# Fitting a nanobody to a Microbacterium Mov34/MPN/PAD-1 family protein

How does a binder cover exposed hydrocarbon while satisfying the polar groups beside it? This site on a Mov34/MPN/PAD-1 family protein from Microbacterium poses that problem: a helix and a strand present nonpolar side chains, bordered by loops with charged residues and available backbone groups.

Target sequence: MSWTVGITQGALTSIRTIIARSDPTLETGGALFGHENALVITSASAPGPNAVHQPGYFLRDLEYTQLAADRAHKVDRSQWIGEWHTHPNGPPEPSPLDLNTYISHLVDLELRFHRFIALIGSPNPRPHLSVWVLAQSPDGIELHRAALALTATDQGSRNQMPPGEATEVQHRS

Starting nanobody (VHH): QLQLVESGGGLVQAGGSMRLSCAASRNVAGDFMGWHRQAPGKQRELVAIIGPDGTSRADSVKGRFTISRDNTKNTVYLQMNSLKVEDTAVYYCAATSAVSLKKYWGQGTQVTVSS

Structure prediction before any mutation:
């Protein structure tokens, strides 16, 4: 069966606004917050002031993202459920480095993910958002391309995060 | 096909230390390597994991267990310190490929901590 990830209009608009304000030759991104069991994104963070933006590399501001997670939880009890970033010069698919990062989050004993959502924006040939779900099973990691669908409510997702700025270094995505 | 063989288990007194080894049948530098444990009547749980070069790891037994790897020997280690009776379990090595996403398990090694 195909997978569907829900997204509120507010979260979708926030992501699109950040992309539109960003240098289109550099990667940008942030965290996704929502409800893991429902596979619904209710808000997204900006990259943060200490994020690193390069043509093939993005590292979000980790301290900014933690504060953003705390604020999102206070608003609607949402949790960190995934990450988003752009591939200005790459395909709308997770790279090997992206998969390493997503798997490292999914298996982190303190984060307690059952599933992890990855949303990738690709500006070429047209702006496009692809969404992927990673899940653990006894036989390994399942990677699913999902449909991205609007949910009916935007009430809990407003005023989630300020726009982000540059941050820490990590391996290329 | 990847085969994983654990060794180093046995009997140890509480407060003691033990090092487990997991030998892989191929190069595993690109894999996420982990240790899981299963106590009698309990679910198998992830204890520690180490990713490919430059990736982070997690440790469910904070400050007492350390995972490490020697890629020249295709071997992963679990150093267990300050052992407690509750650490008694069968310990399993596991490997997850970031490319194929498949998970492989060893047959396990028994660790018994006596008071």
């Amino acid at each position: 069966m195909s997978w569907t990830v829900g997204i509120t209009q507010g979260a979708l608009t926030s992501i699109r606004t950040i992309i539109a304000r960003s240098d289109p030759t550099l990667e940008t991104g942030g965290a996704l917050f929502g409800h893991e069991n429902a596979l619904v994104i209710t808000s997204a963070s900006a990259p943060g002031p200490n994020a690193v933006h390069q043509p093939g590399y993005f590292l979000r501001d980790l301290e900014y993202t933690q504060l953003a997670a705390d604020r999102a939880h206070k608003v609607d009890r949402s949790q960190w459920i995934g990450e988003w970033h752009t591939h200005p010069n790459g395909p709308p698919e997770p790279s090997p480095l992206d998969l390493n990062t997503y798997i490292s989050h999914l298996v982190d004993l303190e984060l307690r993910f059952h599933r992890f959502i990855a949303l990738i924006g690709s500006p070429n040939p047209r702006p496009h958002l692809s969404v992927w779900v990673l899940a653990q099973s006894p036989d390994g990691i399942e990677l699913h391309r999902a449909a991205l669908a609007l949910t009916a409510t935007d009430q809990g997702s407003r005023n989630q995060m300020p726009p982000g700025e540059a941050t820490e270094v990590q391996h290329r995505s | 096909q990847l085969q994983l063989v654990e060794s180093g288990g046995g009997l140890v007194q509480a407060g003691g230390s033990m090092r487990l080894s997991c030998a892989a049948s191929r190069n595993v530098a690109g894999d996420f390597m982990g240790w899981h444990r299963q106590a009698p009547g309990k679910q198998r749980e992830l204890v520690a994991i180490i990713g490919p070069d430059g990736t982070s790891r997690a440790d469910s037994v904070k400050g007492r267990f350390t995972i490490s790897r020697d890629n020249t020997k295709n071997t992963v280690y679990l150093q267990m310190n300050s052992l407690k009776v509750e650490d008694t379990a069968v310990y399993y090595c596991a490997a997850t490929s970031a490319v194929s996403l498949k998970k492989y398990w060893g047959q396990g090694t028994q660790v018994t901590v006596s008071s």

Numbering is sequential along each chain and follows no antibody scheme. Initially, binder Phe32 in CDR1 rests on target helix residues Asn100, Ile103 and Ser104, and binder Ile49 in CDR2 meets target Val107. In CDR3, binder Thr96, Leu101 and Lys103 lie along the target's Asp139 to Leu143 stretch.

All structures and binding outcomes here are computed by a model, not measured. Each round is compared with the working design, the best so far, beginning with the starting nanobody.

## Round 1: Ile49Arg + Ser56Ile

Does Ile49Arg + Ser56Ile compromise binding?

Prediction: Yes, the pair compromises it.

Binder Ile49 touches target Val107, while Ser56, also in CDR2, has no steady partner. The variant cannot be placed reliably. Putting a charge against valine may be costly, but the two changes are not separated.

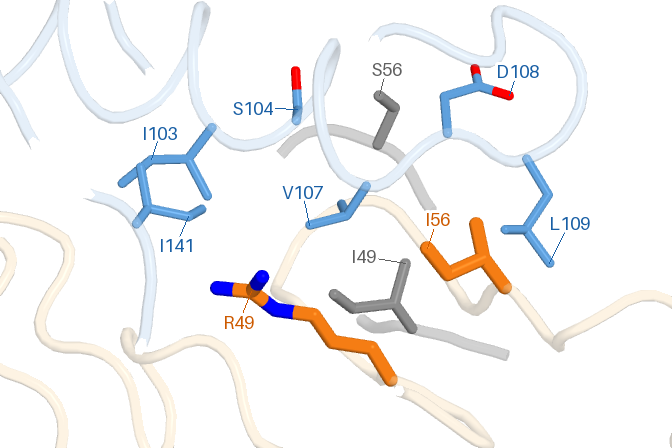
Ile49Arg + Ser56Ile near target Val107 and Leu109, with old side chains gray, new ones orange and target residues blue. Only one of the repeated predictions is pictured each time, with dashes for its possible hydrogen bonds; some don't hold up in repeat predictions, and the text doesn't count them.

## Round 2: Phe32Trp

Is Phe32Trp an upgrade?

Prediction: No, a downgrade.

Phenylalanine lies against the target helix, whereas tryptophan yields no dependable binding geometry. Its larger double ring may fit this surface poorly.

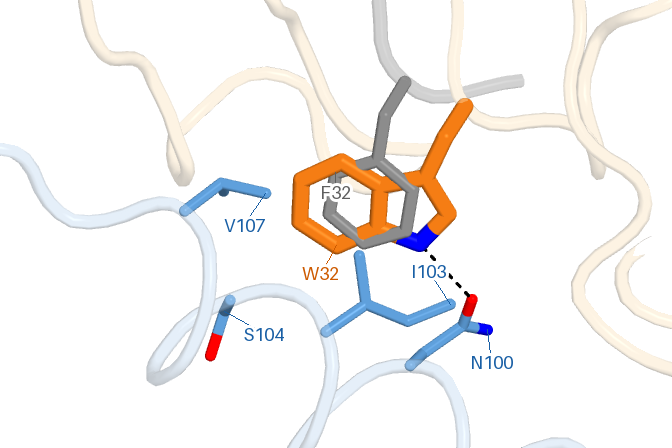
Phe32Trp beside target Asn100, Ile103, Ser104 and Val107.

## Round 3: Phe32Leu + Leu101Gln

How does Phe32Leu + Leu101Gln bind compared with the working design?

Prediction: It binds more weakly.

Binder Leu101 covers target Ile141 and Leu143 and pairs its backbone with that of Ile141. The variant makes this side chain polar and removes the ring facing the helix. Its placement is uncertain, and either loss could be responsible.

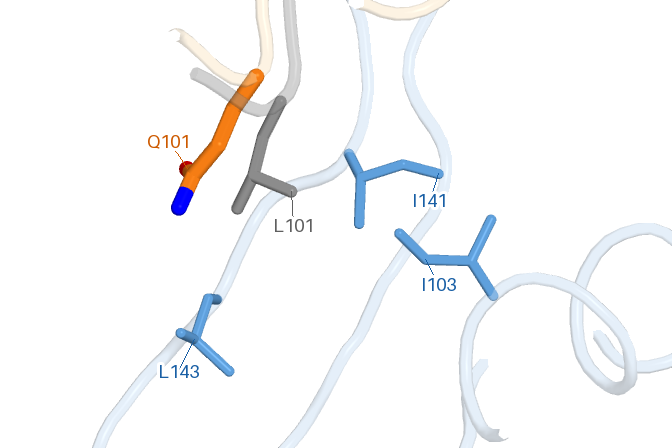
Leu101Gln near target Ile141 and Leu143, with the variant overlaid on the earlier pose.

## Round 4: Phe32Tyr

Is the Phe32Tyr variant the better binder here?

Prediction: No, it is worse.

Tyrosine adds only a hydroxyl to the ring on the target helix, yet no convincing complex emerges. That group may lack room or a hydrogen-bond partner. The starting nanobody remains the working design.

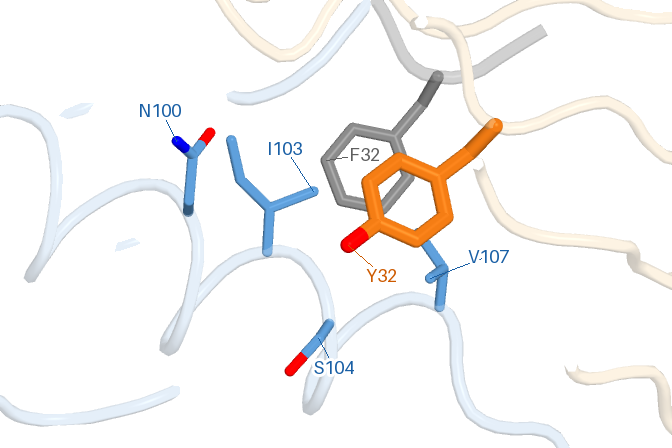
Phe32Tyr beside target Asn100, Ile103, Ser104 and Val107.

## Round 5: Thr96Leu

Does Thr96Leu compromise binding?

Prediction: No, it is a large improvement.

Threonine touches target Ile141, and leucine reaches Gly140 as well. Elsewhere, binder Phe32 gains contact with target Val107, and binder Ser56 hydrogen-bonds to the backbone of target Leu109. A longer, wholly nonpolar side chain probably fills the space better and helps seat the nanobody. Leu96 is carried forward.

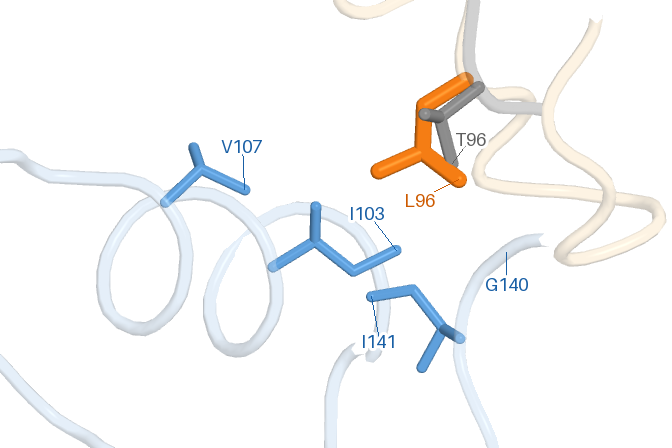
Thr96Leu among target Ile103, Val107, Gly140 and Ile141.

## Round 6: Leu96Tyr

Is Leu96Tyr an upgrade?

Prediction: No, a steep downgrade.

Leucine's fit against target Gly140 and Ile141 gives way to an uncertain arrangement. Tyrosine may be too bulky, rigid or polar for this space.

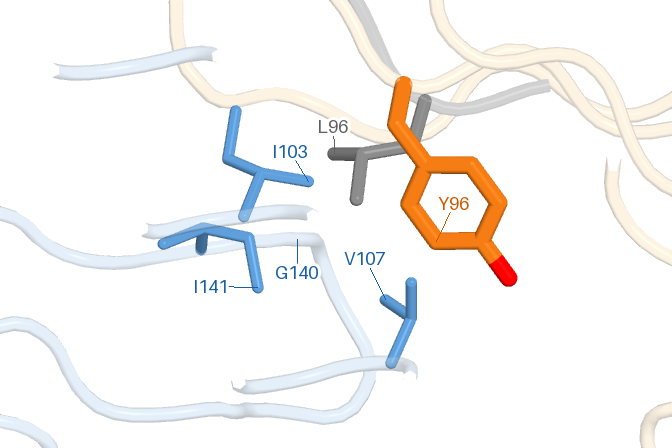
Leu96Tyr among target Ile103, Val107, Gly140 and Ile141.

## Round 7: Leu101Glu

How does the Leu101Glu variant compare in binding?

Prediction: It binds far more weakly.

Where leucine covers target Ile141 and Leu143, glutamate would bring a carboxylate. The cost of stripping water from that charge may explain why the model finds no trustworthy fit.

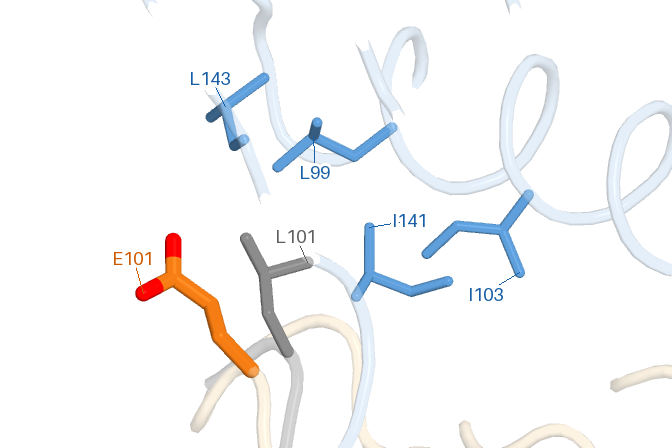
Leu101Glu near target Ile141 and Leu143, with the variant superimposed on the earlier pose.

## Round 8: Ile49Lys

Does Ile49Lys make the better binder?

Prediction: No, a much worse one.

Lysine still touches target Val107, but binder Phe32 loses its contact there, and binder Ser56 loses its hydrogen bond to target Leu109. Lysine's hydrocarbon stem may partly replace isoleucine while its charged tip unsettles the surroundings.

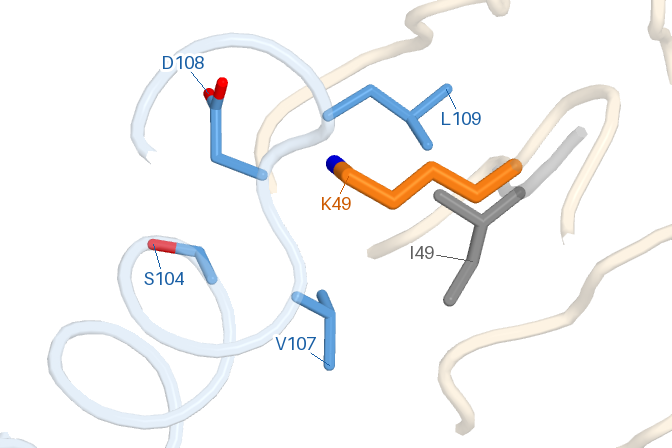
Ile49Lys beside target Ser104, Val107, Asp108 and Leu109.

## Round 9: Leu96Ser

Does Leu96Ser compromise binding?

Prediction: Yes, severely.

Small, polar serine probably cannot cover target Gly140 and Ile141 as leucine does, and the complex is poorly defined. Together with threonine and tyrosine, it suggests that both size and nonpolar character matter here.

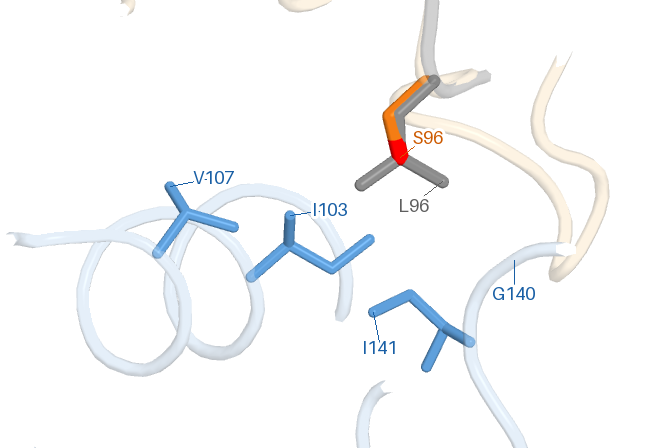
Leu96Ser near target Gly140 and Ile141, with the variant overlaid on the earlier pose.

## Round 10: Leu101Ala

Is Leu101Ala an upgrade?

Prediction: No, a major downgrade.

Alanine could in principle keep the backbone hydrogen bond to target Ile141, yet the variant has no reliable placement. Since no charge is added, the likely cost is losing leucine's reach across target Ile141 and Leu143.

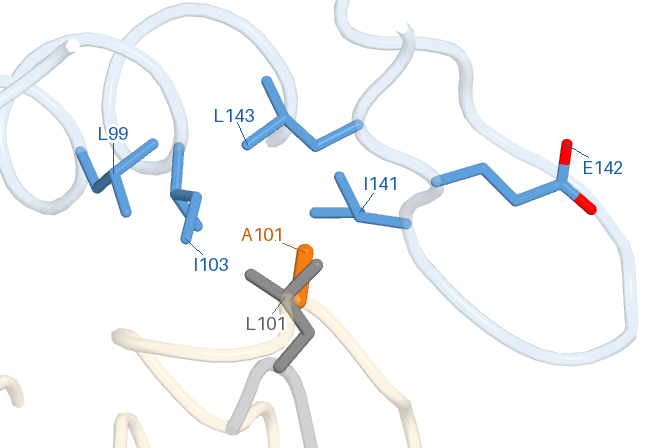
Leu101Ala near target Leu99, Ile103, Ile141 and Leu143.

## Round 11: Thr55Ala + Arg57Tyr

How does Thr55Ala + Arg57Tyr bind compared with the working design?

Prediction: It binds more tightly.

Both changes lie in CDR2. Before and after, binder position 55 has no stable contact and position 57 only grazes target Leu109. The contacts do not explain the gain, and neither change can be credited alone. Both join the working design.

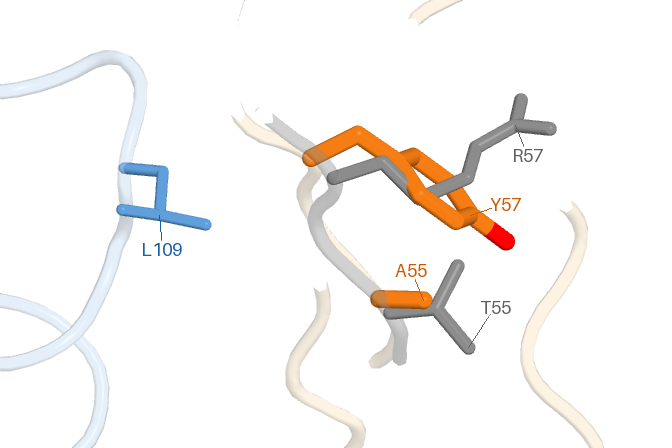
Thr55Ala + Arg57Tyr shown with target Leu109.

## Round 12: Lys103Arg

Is the Lys103Arg variant the better binder here?

Prediction: Yes, it is better.

Binder Lys103 rests against target Asp139, and their backbones share a hydrogen bond. Arginine keeps both interactions, touches target Gly140, and adds hydrogen bonds to target Gln136 and the Ser137 backbone. The charge is unchanged, so the gain plausibly comes from the reach and multiple donors of the guanidinium group. Arg103 is kept.

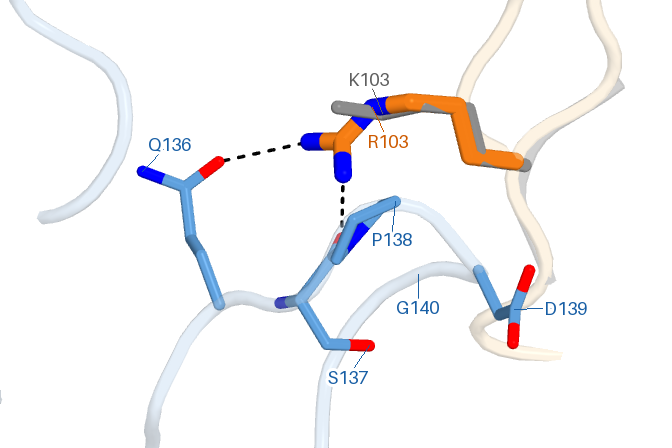
Lys103Arg beside target Gln136, Ser137, Asp139 and Gly140.

## Round 13: Ser56Asn + Arg103Gly

Does Ser56Asn + Arg103Gly compromise binding?

Prediction: Yes, greatly.

The nanobody adopts a different pose. Binder position 56 leaves target Leu109 for Ser2 and Thr4, while binder position 103 trades its network around target Asp139 for a backbone hydrogen bond to target Gln9. The new contacts probably reflect loss of the original fit, which either change could cause.

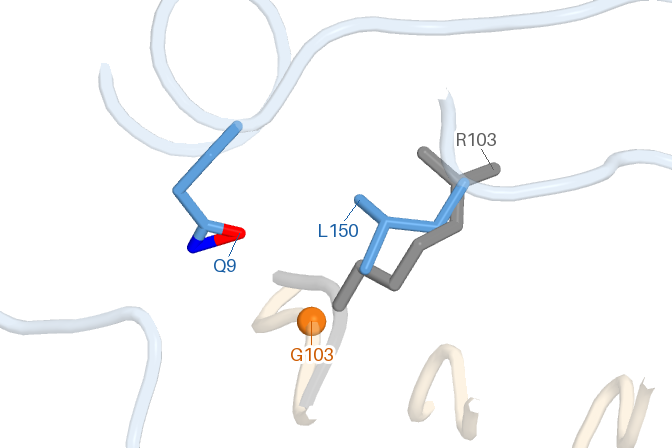
Arg103Gly near target Gln9 and Leu150, with the old binder overlaid on the new pose.

## Round 14: Arg103Tyr

Is Arg103Tyr an upgrade?

Prediction: No, a large downgrade.

Tyrosine preserves the contacts with target Asp139 and Gly140 but drops the hydrogen bonds to Gln136 and Ser137. Binder Leu96 also loses target Gly140, and binder Trp105 loses its hydrogen bond to the target Pro138 backbone. A new contact between binder Ser56 and target Asp108 apparently cannot compensate.

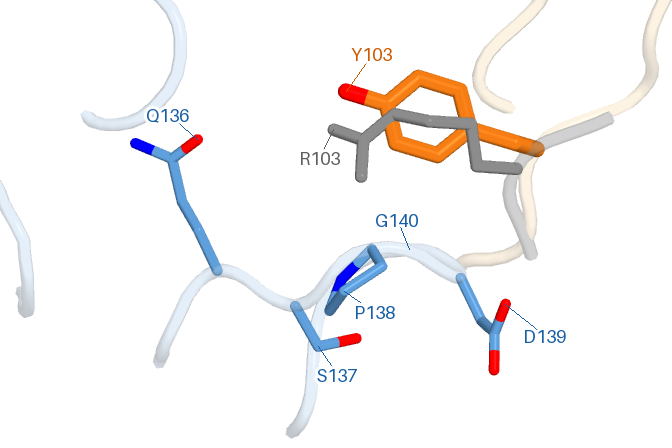
Arg103Tyr beside target Gln136, Ser137, Pro138 and Asp139.

## Round 15: Tyr57Gln + Leu101Val

How does the Tyr57Gln + Leu101Val variant compare in binding?

Prediction: It binds much more weakly.

Binder position 57 still only brushes target Leu109. Valine keeps the backbone bond and packing with target Ile141 but no longer reaches Leu143. That shortfall is a plausible cause, consistent with Leu101Ala, although Tyr57Gln may contribute.

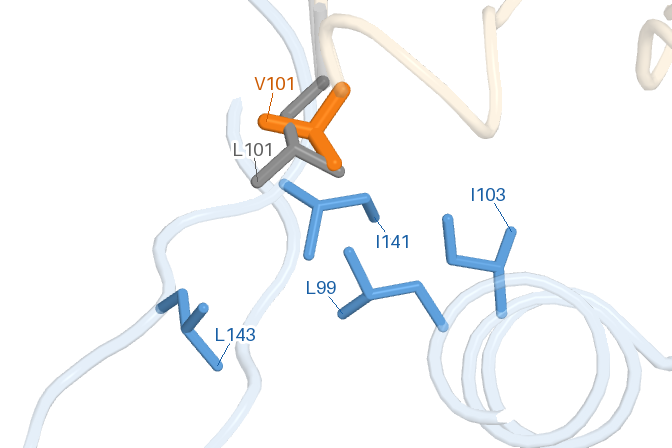
Leu101Val near target Leu99, Ile103, Ile141 and Leu143.

## Round 16: Ile49Lys + Lys102Arg

Does Ile49Lys + Lys102Arg make the better binder?

Prediction: No, a worse one.

Binder position 49 stays on target Val107, and position 102 in CDR3 skims target Asp139 and Gly140 with either side chain. Binder Asp53 and Leu96 gain contacts with target Ser104 and Ile103, respectively, so the contacts do not explain the decline. Round 8 makes Lys49 the likelier cause.

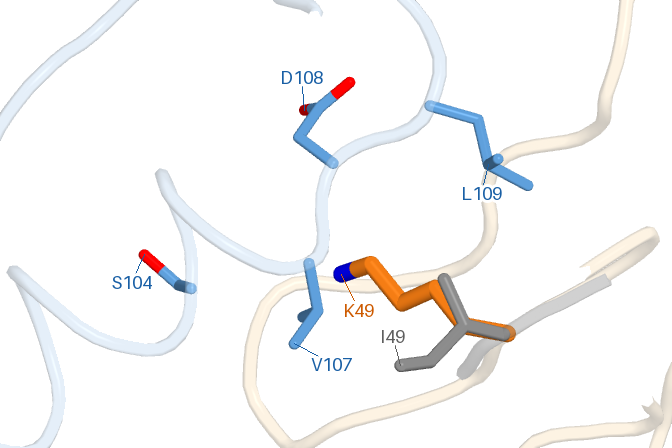
Ile49Lys near target Ser104, Val107, Asp108 and Leu109.

## Round 17: Ile49Lys

Does Ile49Lys alone compromise the current working design?

Prediction: Yes, it weakens binding.

Lysine retains target Val107, and the added contacts of round 16 recur, but binder Asp53 now sits near target Asp108, where like charges may repel. Lysine thus hurts without Lys102Arg. Its poor showing in each setting suggests that a charge is unwelcome beside this valine.

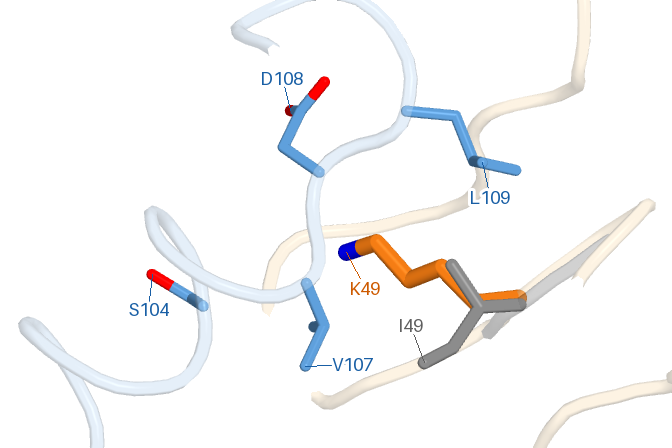
Ile49Lys alongside target Ser104, Val107, Asp108 and Leu109.

## Thr55Ala + Arg57Tyr + Thr96Leu + Lys103Arg

The working design from round 12 ranks highest. It is predicted to bind far better than the start, with a confidently modelled interface.

Final sequence: QLQLVESGGGLVQAGGSMRLSCAASRNVAGDFMGWHRQAPGKQRELVAIIGPDGASYADSVKGRFTISRDNTKNTVYLQMNSLKVEDTAVYYCAALSAVSLKRYWGQGTQVTVSS

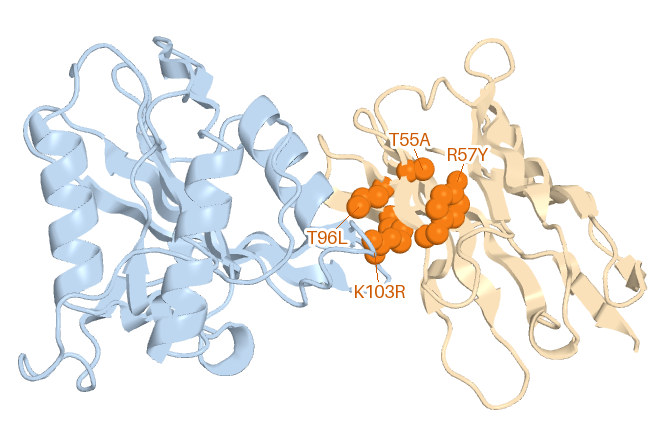
The final complex, with the target pale blue, the binder pale orange and side chains that differ from the start as orange spheres.

## What this target wants from a binder

The predictions favor a closely fitted nonpolar core. On the binder, that means Phe32 against the target helix, Ile49 on target Val107, Leu96 over target Gly140 and Ile141, and Leu101 spanning target Ile141 and Leu143.

Around that core they favor hydrogen bonding, especially from binder Arg103 to target Gln136, Ser137 and Asp139. Binder Ser56, Leu101 and Trp105 also bond to the target backbone. In the final model, binder Leu46 touches target Leu109, and binder Asp59 and Lys62 form salt bridges with target Arg112 and Glu110, respectively, though no round tests these framework residues. Binder Ala55 and Tyr57 are favored as a pair, for unclear reasons.

The predictions argue against charge at binder positions 49 and 101, a shorter side chain at 101, a larger aromatic at 32, small polar residues or tyrosine at 96, and giving up arginine's hydrogen bonds at 103.